# Reworking a nanobody against an archaeal Smr domain protein

The target, an archaeal Smr domain-containing protein: MRVKKIKTNCGDFLKLDLHFLSVWQAKEKIRQHLKIAKEFRLSGLYLIHGFNNGNKIKTYIRGGSLENSLRDRGIKSNILPVKGNPGTSGILFLPSNEYCLSEI

The starting nanobody: QVQLVESGGGLVQAGDSLRLSCAASGRSFSDLLMGWFRQAPGKERERVASIIGDDGSTDYADSVKGRFTISRDNAKRTLYLQMNTLKPEDTAVYYCAAFDDGNRTYWGQGTQVTVSS

Modelled complex:
């Protein structure tokens, strides 16, 4: 399996495709990739989840649960939309560029 | 199941060059996220350089930009770090690391680089 990096104006992100996973599988992949992104000093994760009605992965990522999990684990970050891509979200590690605090 | 073995460390003078090698055994080499890290006594381990397998992108710590070059030879399953214009502050144990998606990070045993003035 290939590990992919996405270059953005907000830095380099580790790309993670979460389509067709259970919410439990998505949580575990996010956890593992957060550790790696920190170790390699990347700017965050680039999470591809989709936005269909009833999308439980998007709800976990954007609905507050992921934010609470990151805060409970002491990971200073923002969860942000990706401009022009409603099926994708970013986890941006802090501190970061001021221009990147509202979207990627 | 990836095993990493570093070599090429040693004692050199400031301004010298040195080339580190990391031989990888196991499955697919070209798909790994790989990097060089270093740790000086009493300091945290820091990233020196990284290379991603899918597009071969490289990234460097600011302290080594323009002096160090990471590269990979897929046929020999070897990661390299070419270190030019070495400085005493480059003195550290250098570690090779690899990541396989969904798996743990793999670390070598490290190779000592000592740069005297």

The target site combines helical residues (Lys29, Gln32, His33, Ile36, Glu39, Phe40), strand residues (Lys4, Lys5, Lys7, Leu14) and loop residues (Met1, Arg2, Val3, Arg41, Leu42). Numbering runs sequentially along each chain rather than following an antibody scheme.

All structures and outcomes here come from a prediction model and may not match real binding. Each round alters the current lead, initially the starting nanobody, which the model cannot place confidently on the target.

## Round 1: G35L/D54E

The binder's Gly35 (CDR1) gains a bulky side chain and Asp54 (CDR2) grows longer. Neither has known contacts. The G35L/D54E variant is a drop, predicted to bind worse. Its placement is also uncertain, so contacts offer no explanation.

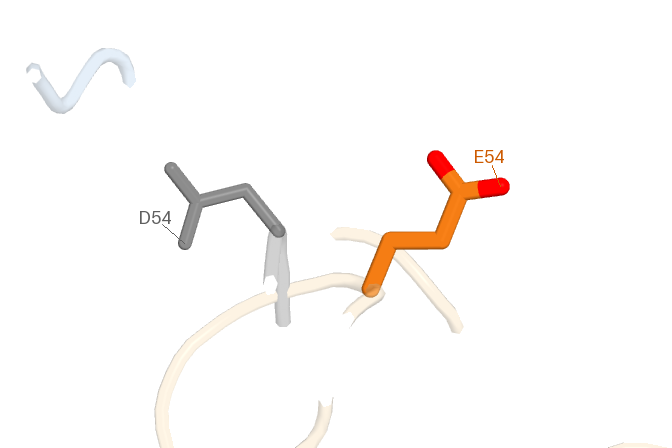
D54E, with the old binder laid onto the new pose and no target residue near enough to draw; close-ups show old side chains gray, new ones orange and target residues blue. Dashes in these pictures mark polar contacts in a single prediction; the text goes by what most predictions agree on, which may be fewer bonds.

## Round 2: D54N

The binder's Asp54, with no known partner, loses its charge but keeps its shape. Here's what D54N does: it leaves predicted affinity about unchanged. The pose remains unsettled, and the current lead stays.

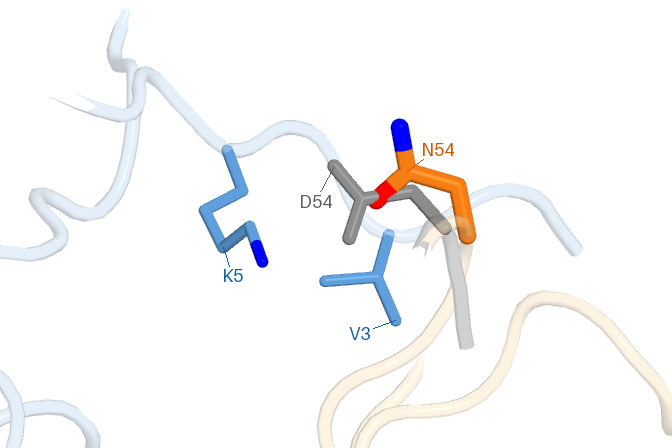
D54N with target Val3 and Lys5, the old binder laid onto the new pose.

## Round 3: L33Q/F99Y

Binder residues Leu33 (CDR1) and Phe99 (CDR3), both without established contacts, become more polar. Basically, L33Q/F99Y pushes predicted binding downward. Lost hydrophobic character might matter, but there is no dependable pose to check.

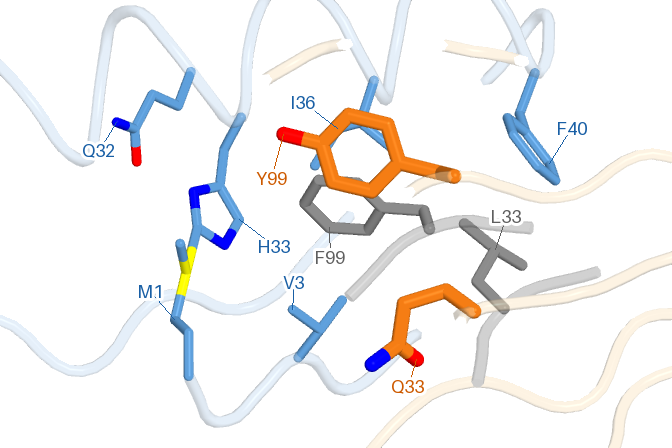
L33Q/F99Y with target Met1, Val3, Gln32, His33, Ile36 and Phe40.

## Round 4: S50L

The binder's small, polar Ser50 (CDR2), whose partners are unknown, becomes larger and greasier. For the S50L variant, we'd expect weaker binding than the current lead's. Uncertain placement leaves the cause open.

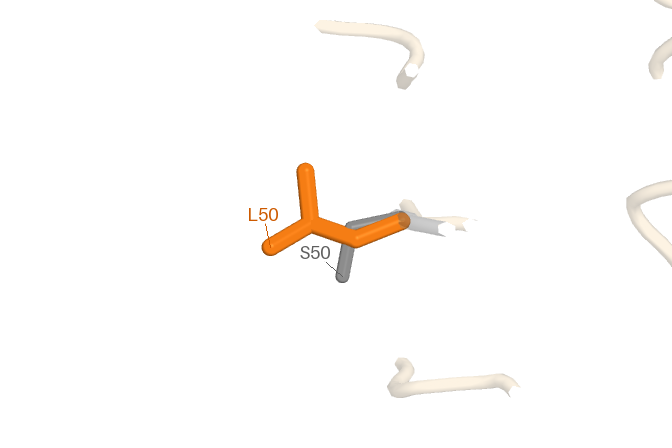
S50L, the old binder laid onto the new pose, with no target residue in drawing range.

## Round 5: F99W/D101L

In the binder's still unplaced CDR3, Phe99 gets a larger ring and Asp101 turns hydrophobic. Swap in F99W/D101L and the nanobody ends up a weaker binder in the model. No reliable contacts emerge to explain it.

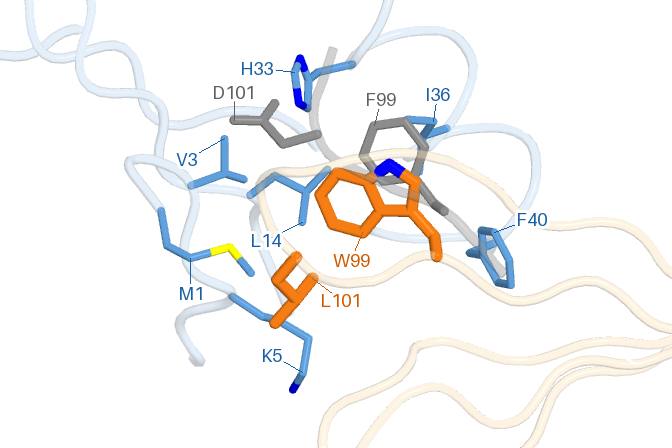
F99W/D101L with target Met1, Val3, Lys5, Leu14, His33, Ile36 and Phe40.

## Round 6: G102D

The binder's flexible Gly102 (CDR3), with no assigned contacts, becomes an acid. For G102D, the model expects binding to fall. The loop may need glycine's freedom, though the pose is too uncertain to tell.

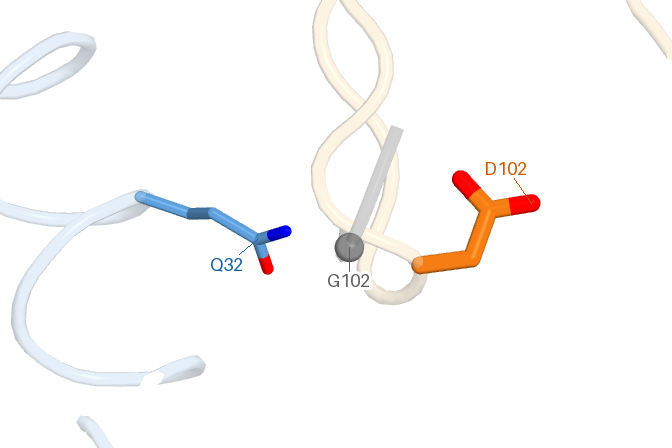
G102D with target Gln32.

## Round 7: I52F/D100R

The binder's Ile52 (CDR2) turns aromatic and Asp100 (CDR3) reverses charge. Neither has known partners. The I52F/D100R variant is a keeper, predicted to bind far better, and becomes the current lead.

A credible pose now appears. Phe52 rests against target Val3, Lys4, Lys5 and Leu42, while Arg100 only grazes target Met1 and Val3. A broad ring plausibly suits these hydrophobic residues and the lysines' carbon stems, but this round cannot divide credit between the changes.

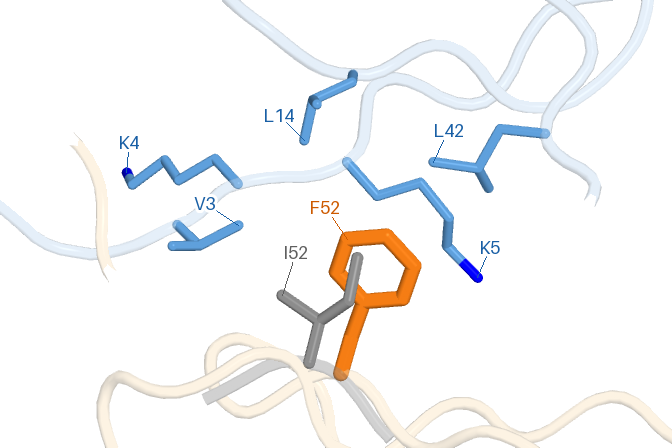
I52F with target Val3, Lys4, Lys5, Leu14 and Leu42.

## Round 8: N103T

The binder's Asn103 (CDR3) brushes target Gln32. Here's what N103T does: it keeps modelled affinity about level. Thr103 makes no lasting contact, suggesting the asparagine side chain contributes little. The current lead stays.

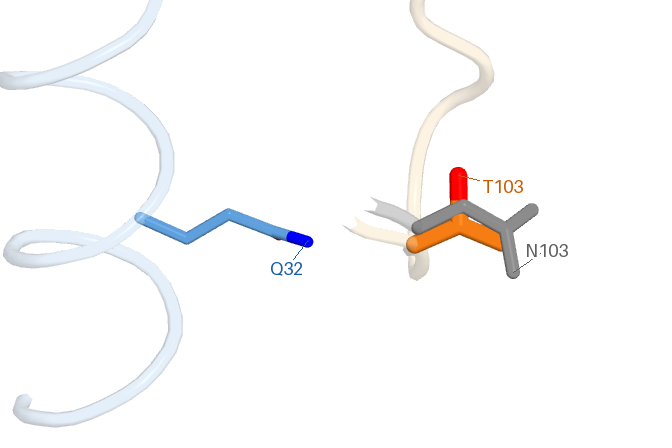
N103T with target Gln32.

## Round 9: G35Y/F99H

The binder's Gly35 lightly touches target Phe40, and its Phe99 sits against target Val3, His33 and Ile36. Basically, G35Y/F99H pushes predicted binding sharply downward. The pose becomes unreliable. Tyrosine may crowd the interface, histidine may be too polar for its patch, or both.

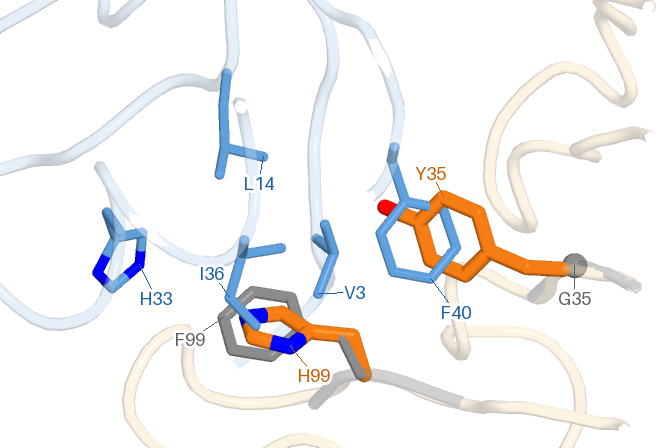
G35Y/F99H with target Val3, Leu14, His33, Ile36 and Phe40, the variant laid onto the earlier pose.

## Round 10: D54V/D101M

The binder's Asp54 leans on target Lys4. Its Asp101 touches target Met1, forms a salt bridge with Lys29 and hydrogen-bonds to His33. For the D54V/D101M variant, we'd expect weaker binding than the current lead's.

Val54 meets target Arg2 instead, and Met101 lies against Met1, Val3 and His33. The added packing probably fails to repay the lost polar bonds, though either change could contribute.

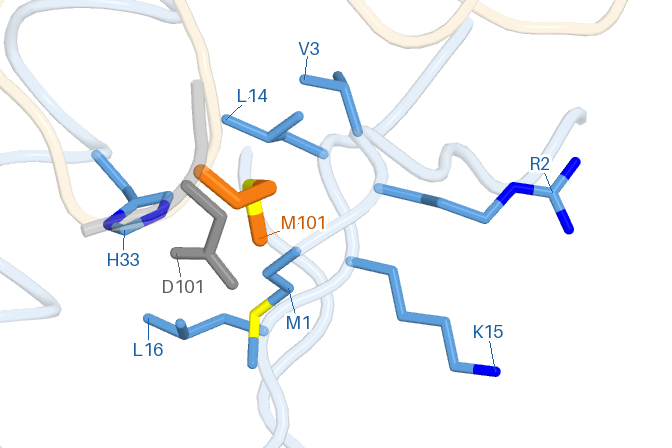
D101M with target Met1, Arg2, Val3, Leu14, Lys15, Leu16 and His33.

## Round 11: F52D

The binder's Phe52, covering target Val3, Lys4, Lys5 and Leu42, becomes a small acid. Swap in F52D and the nanobody ends up a weaker binder by prediction.

Asp52 forms a salt bridge with target Lys5, but the pose shifts. Binder Asp31 loses its packing on target Arg2 and its backbone hydrogen bond to Val3, and binder Leu33 slides from Val3 to Lys5. Binder Ser57 gains a hydrogen bond to target Lys7, while binder Arg47 approaches the like-charged target Arg41. The ring apparently holds the binder in position in a way charge pairing cannot.

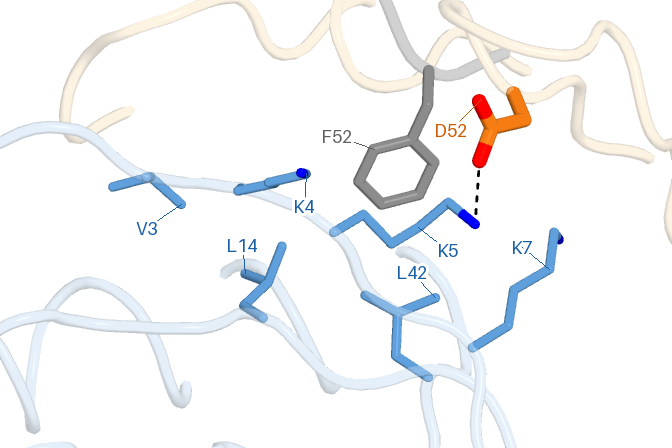
F52D with target Val3, Lys4, Lys5, Lys7, Leu14 and Leu42.

## Round 12: L33H/D55W

The binder's Leu33 nestles against target Val3 and Phe40, while its Asp55 (CDR2) skims target Lys5 and Lys7. For L33H/D55W, the model expects binding to fall steeply. No dependable pose survives. Histidine may suit the hydrophobic patch poorly, and tryptophan adds bulk while removing an acid near lysines.

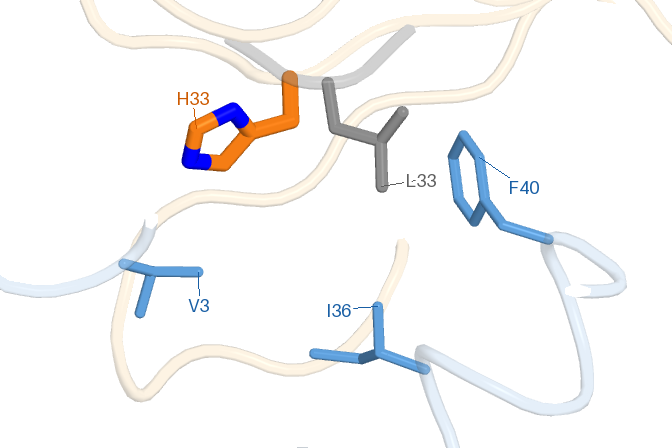
L33H with target Val3, Ile36 and Phe40.

## Round 13: F52L

The binder's Phe52, on target Val3, Lys4, Lys5 and Leu42, gives way to a smaller hydrophobic residue. The F52L variant is a drop, with weaker predicted binding. Leu52 keeps Val3 and Lys5 but misses Lys4 and Leu42. Greasiness alone seems insufficient without the ring's reach.

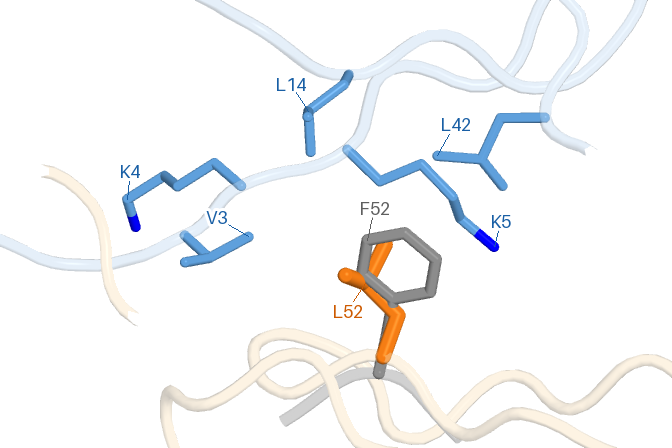
F52L with target Val3, Lys4, Lys5, Leu14 and Leu42.

## Round 14: T105L

The binder's Thr105 (CDR3) hydrogen-bonds to target Glu39. Here's what T105L does: it raises predicted affinity, making this the current lead, with Phe52 and Arg100 carried along.

Leu105 settles against target Ile36, Glu39 and Phe40, and the binder's framework Arg45 gains a salt bridge with Glu39. The trade likely pays because leucine covers hydrophobic helix surface while the acid finds another partner.

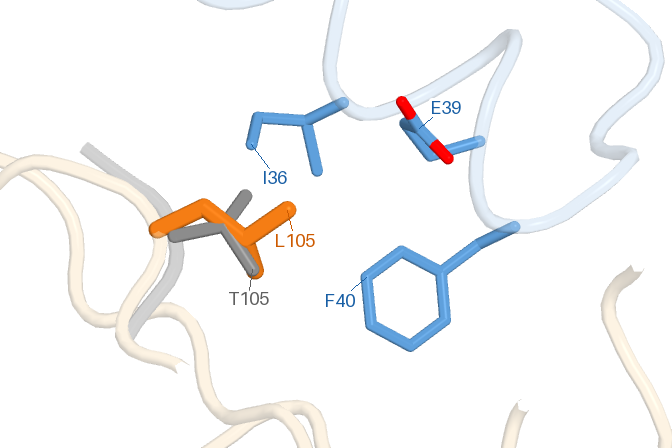
T105L with target Ile36, Glu39 and Phe40.

## Round 15: G35E

The binder's Gly35 sits just within reach of target Phe40. Basically, G35E pushes modelled binding far downward. The model can no longer place the binder reliably. Leucine and tyrosine also appeared here in losing variants, so limited room is a plausible common cause.

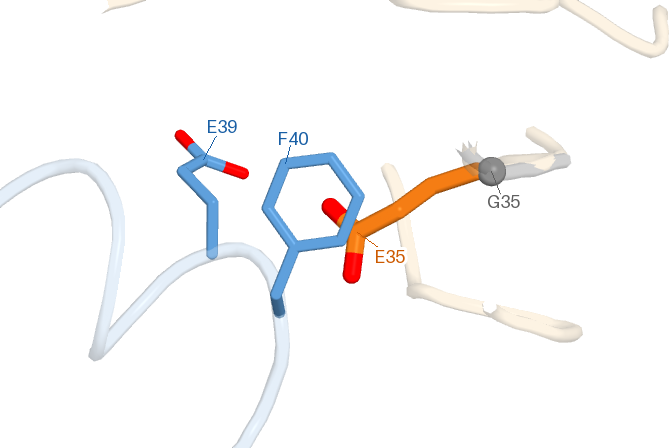
G35E with target Glu39 and Phe40, the variant laid onto the earlier pose.

## Round 16: F52A/D101I

The binder's Phe52 spans target Val3, Lys4, Lys5 and Leu42, and its Asp101 bonds with target Lys29 and His33. For the F52A/D101I variant, we'd expect much weaker binding than the current lead's.

Ala52 retains only Lys5. Ile101 touches target Met1, Arg2, Val3 and His33 without the polar bonds, and binder Asp31 loses its salt bridge to Arg2. Losses in both loops probably add up.

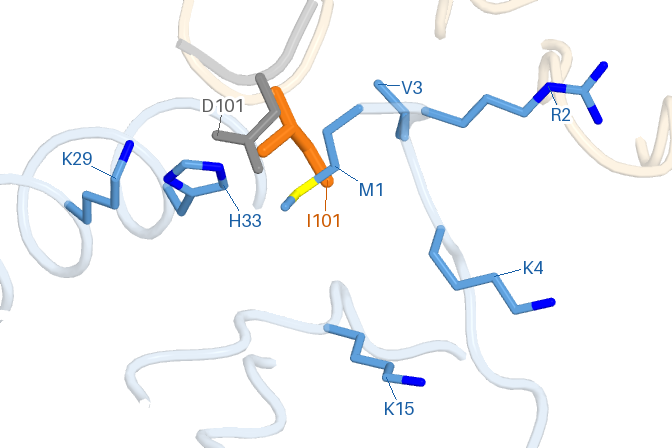
D101I with target Met1, Arg2, Val3, Lys4, Lys15, Lys29 and His33.

## Round 17: L33I/S50D

The binder's Leu33 contacts target Val3 and Phe40, and its Ser50 also meets Phe40. Swap in L33I/S50D and the nanobody ends up a far weaker binder in the model. Both positions keep their partners, so contacts don't explain this. Burying an acid against Phe40 could be costly, as could isoleucine's different branching.

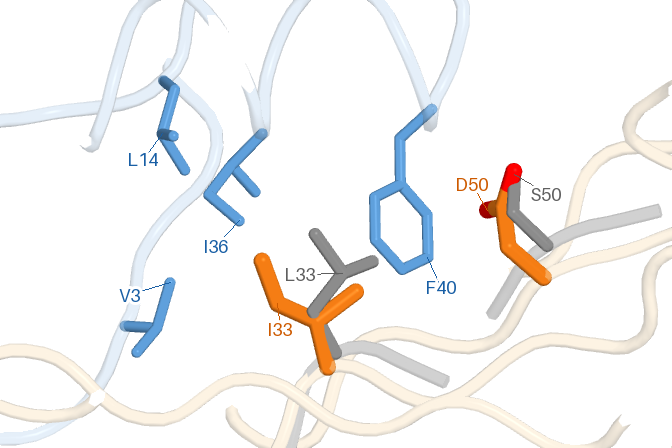
L33I/S50D with target Val3, Leu14, Ile36 and Phe40.

## What this target wants

The best design carries I52F/D100R/T105L: QVQLVESGGGLVQAGDSLRLSCAASGRSFSDLLMGWFRQAPGKERERVASIFGDDGSTDYADSVKGRFTISRDNAKRTLYLQMNTLKPEDTAVYYCAAFRDGNRLYWGQGTQVTVSS

It is predicted to bind far better than the start, with a moderately confident interface.

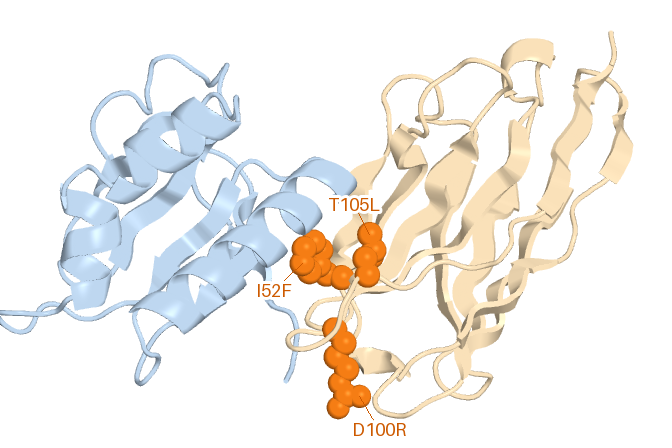
The final complex, target pale blue and binder pale orange, with changed side chains as orange spheres.

The predictions favor hydrophobic coverage of the target's N-terminal stretch and neighboring helix. Binder position 52 does best with phenylalanine, spanning target Val3, Lys4, Lys5 and Leu42. Position 105 prefers leucine to threonine against target Ile36 and Phe40. Binder Leu33, Phe37 and Phe99 complete the coverage of Val3, Ile36 and Phe40, though none was changed alone.

Around this core, the modelled interface pairs opposite charges: binder Asp31 with target Arg2, Asp101 with Lys29, and Arg45 with Glu39. Arg100 stays, but its own contribution is unresolved.

The predictions argue against shrinking binder Phe52, adding a side chain at Gly35, or putting leucine at Ser50 or aspartate at Gly102. With less certainty, since those changes came in pairs, they also discourage polar replacements at positions 33 and 99, an acid at 50 and hydrophobic replacements for Asp101.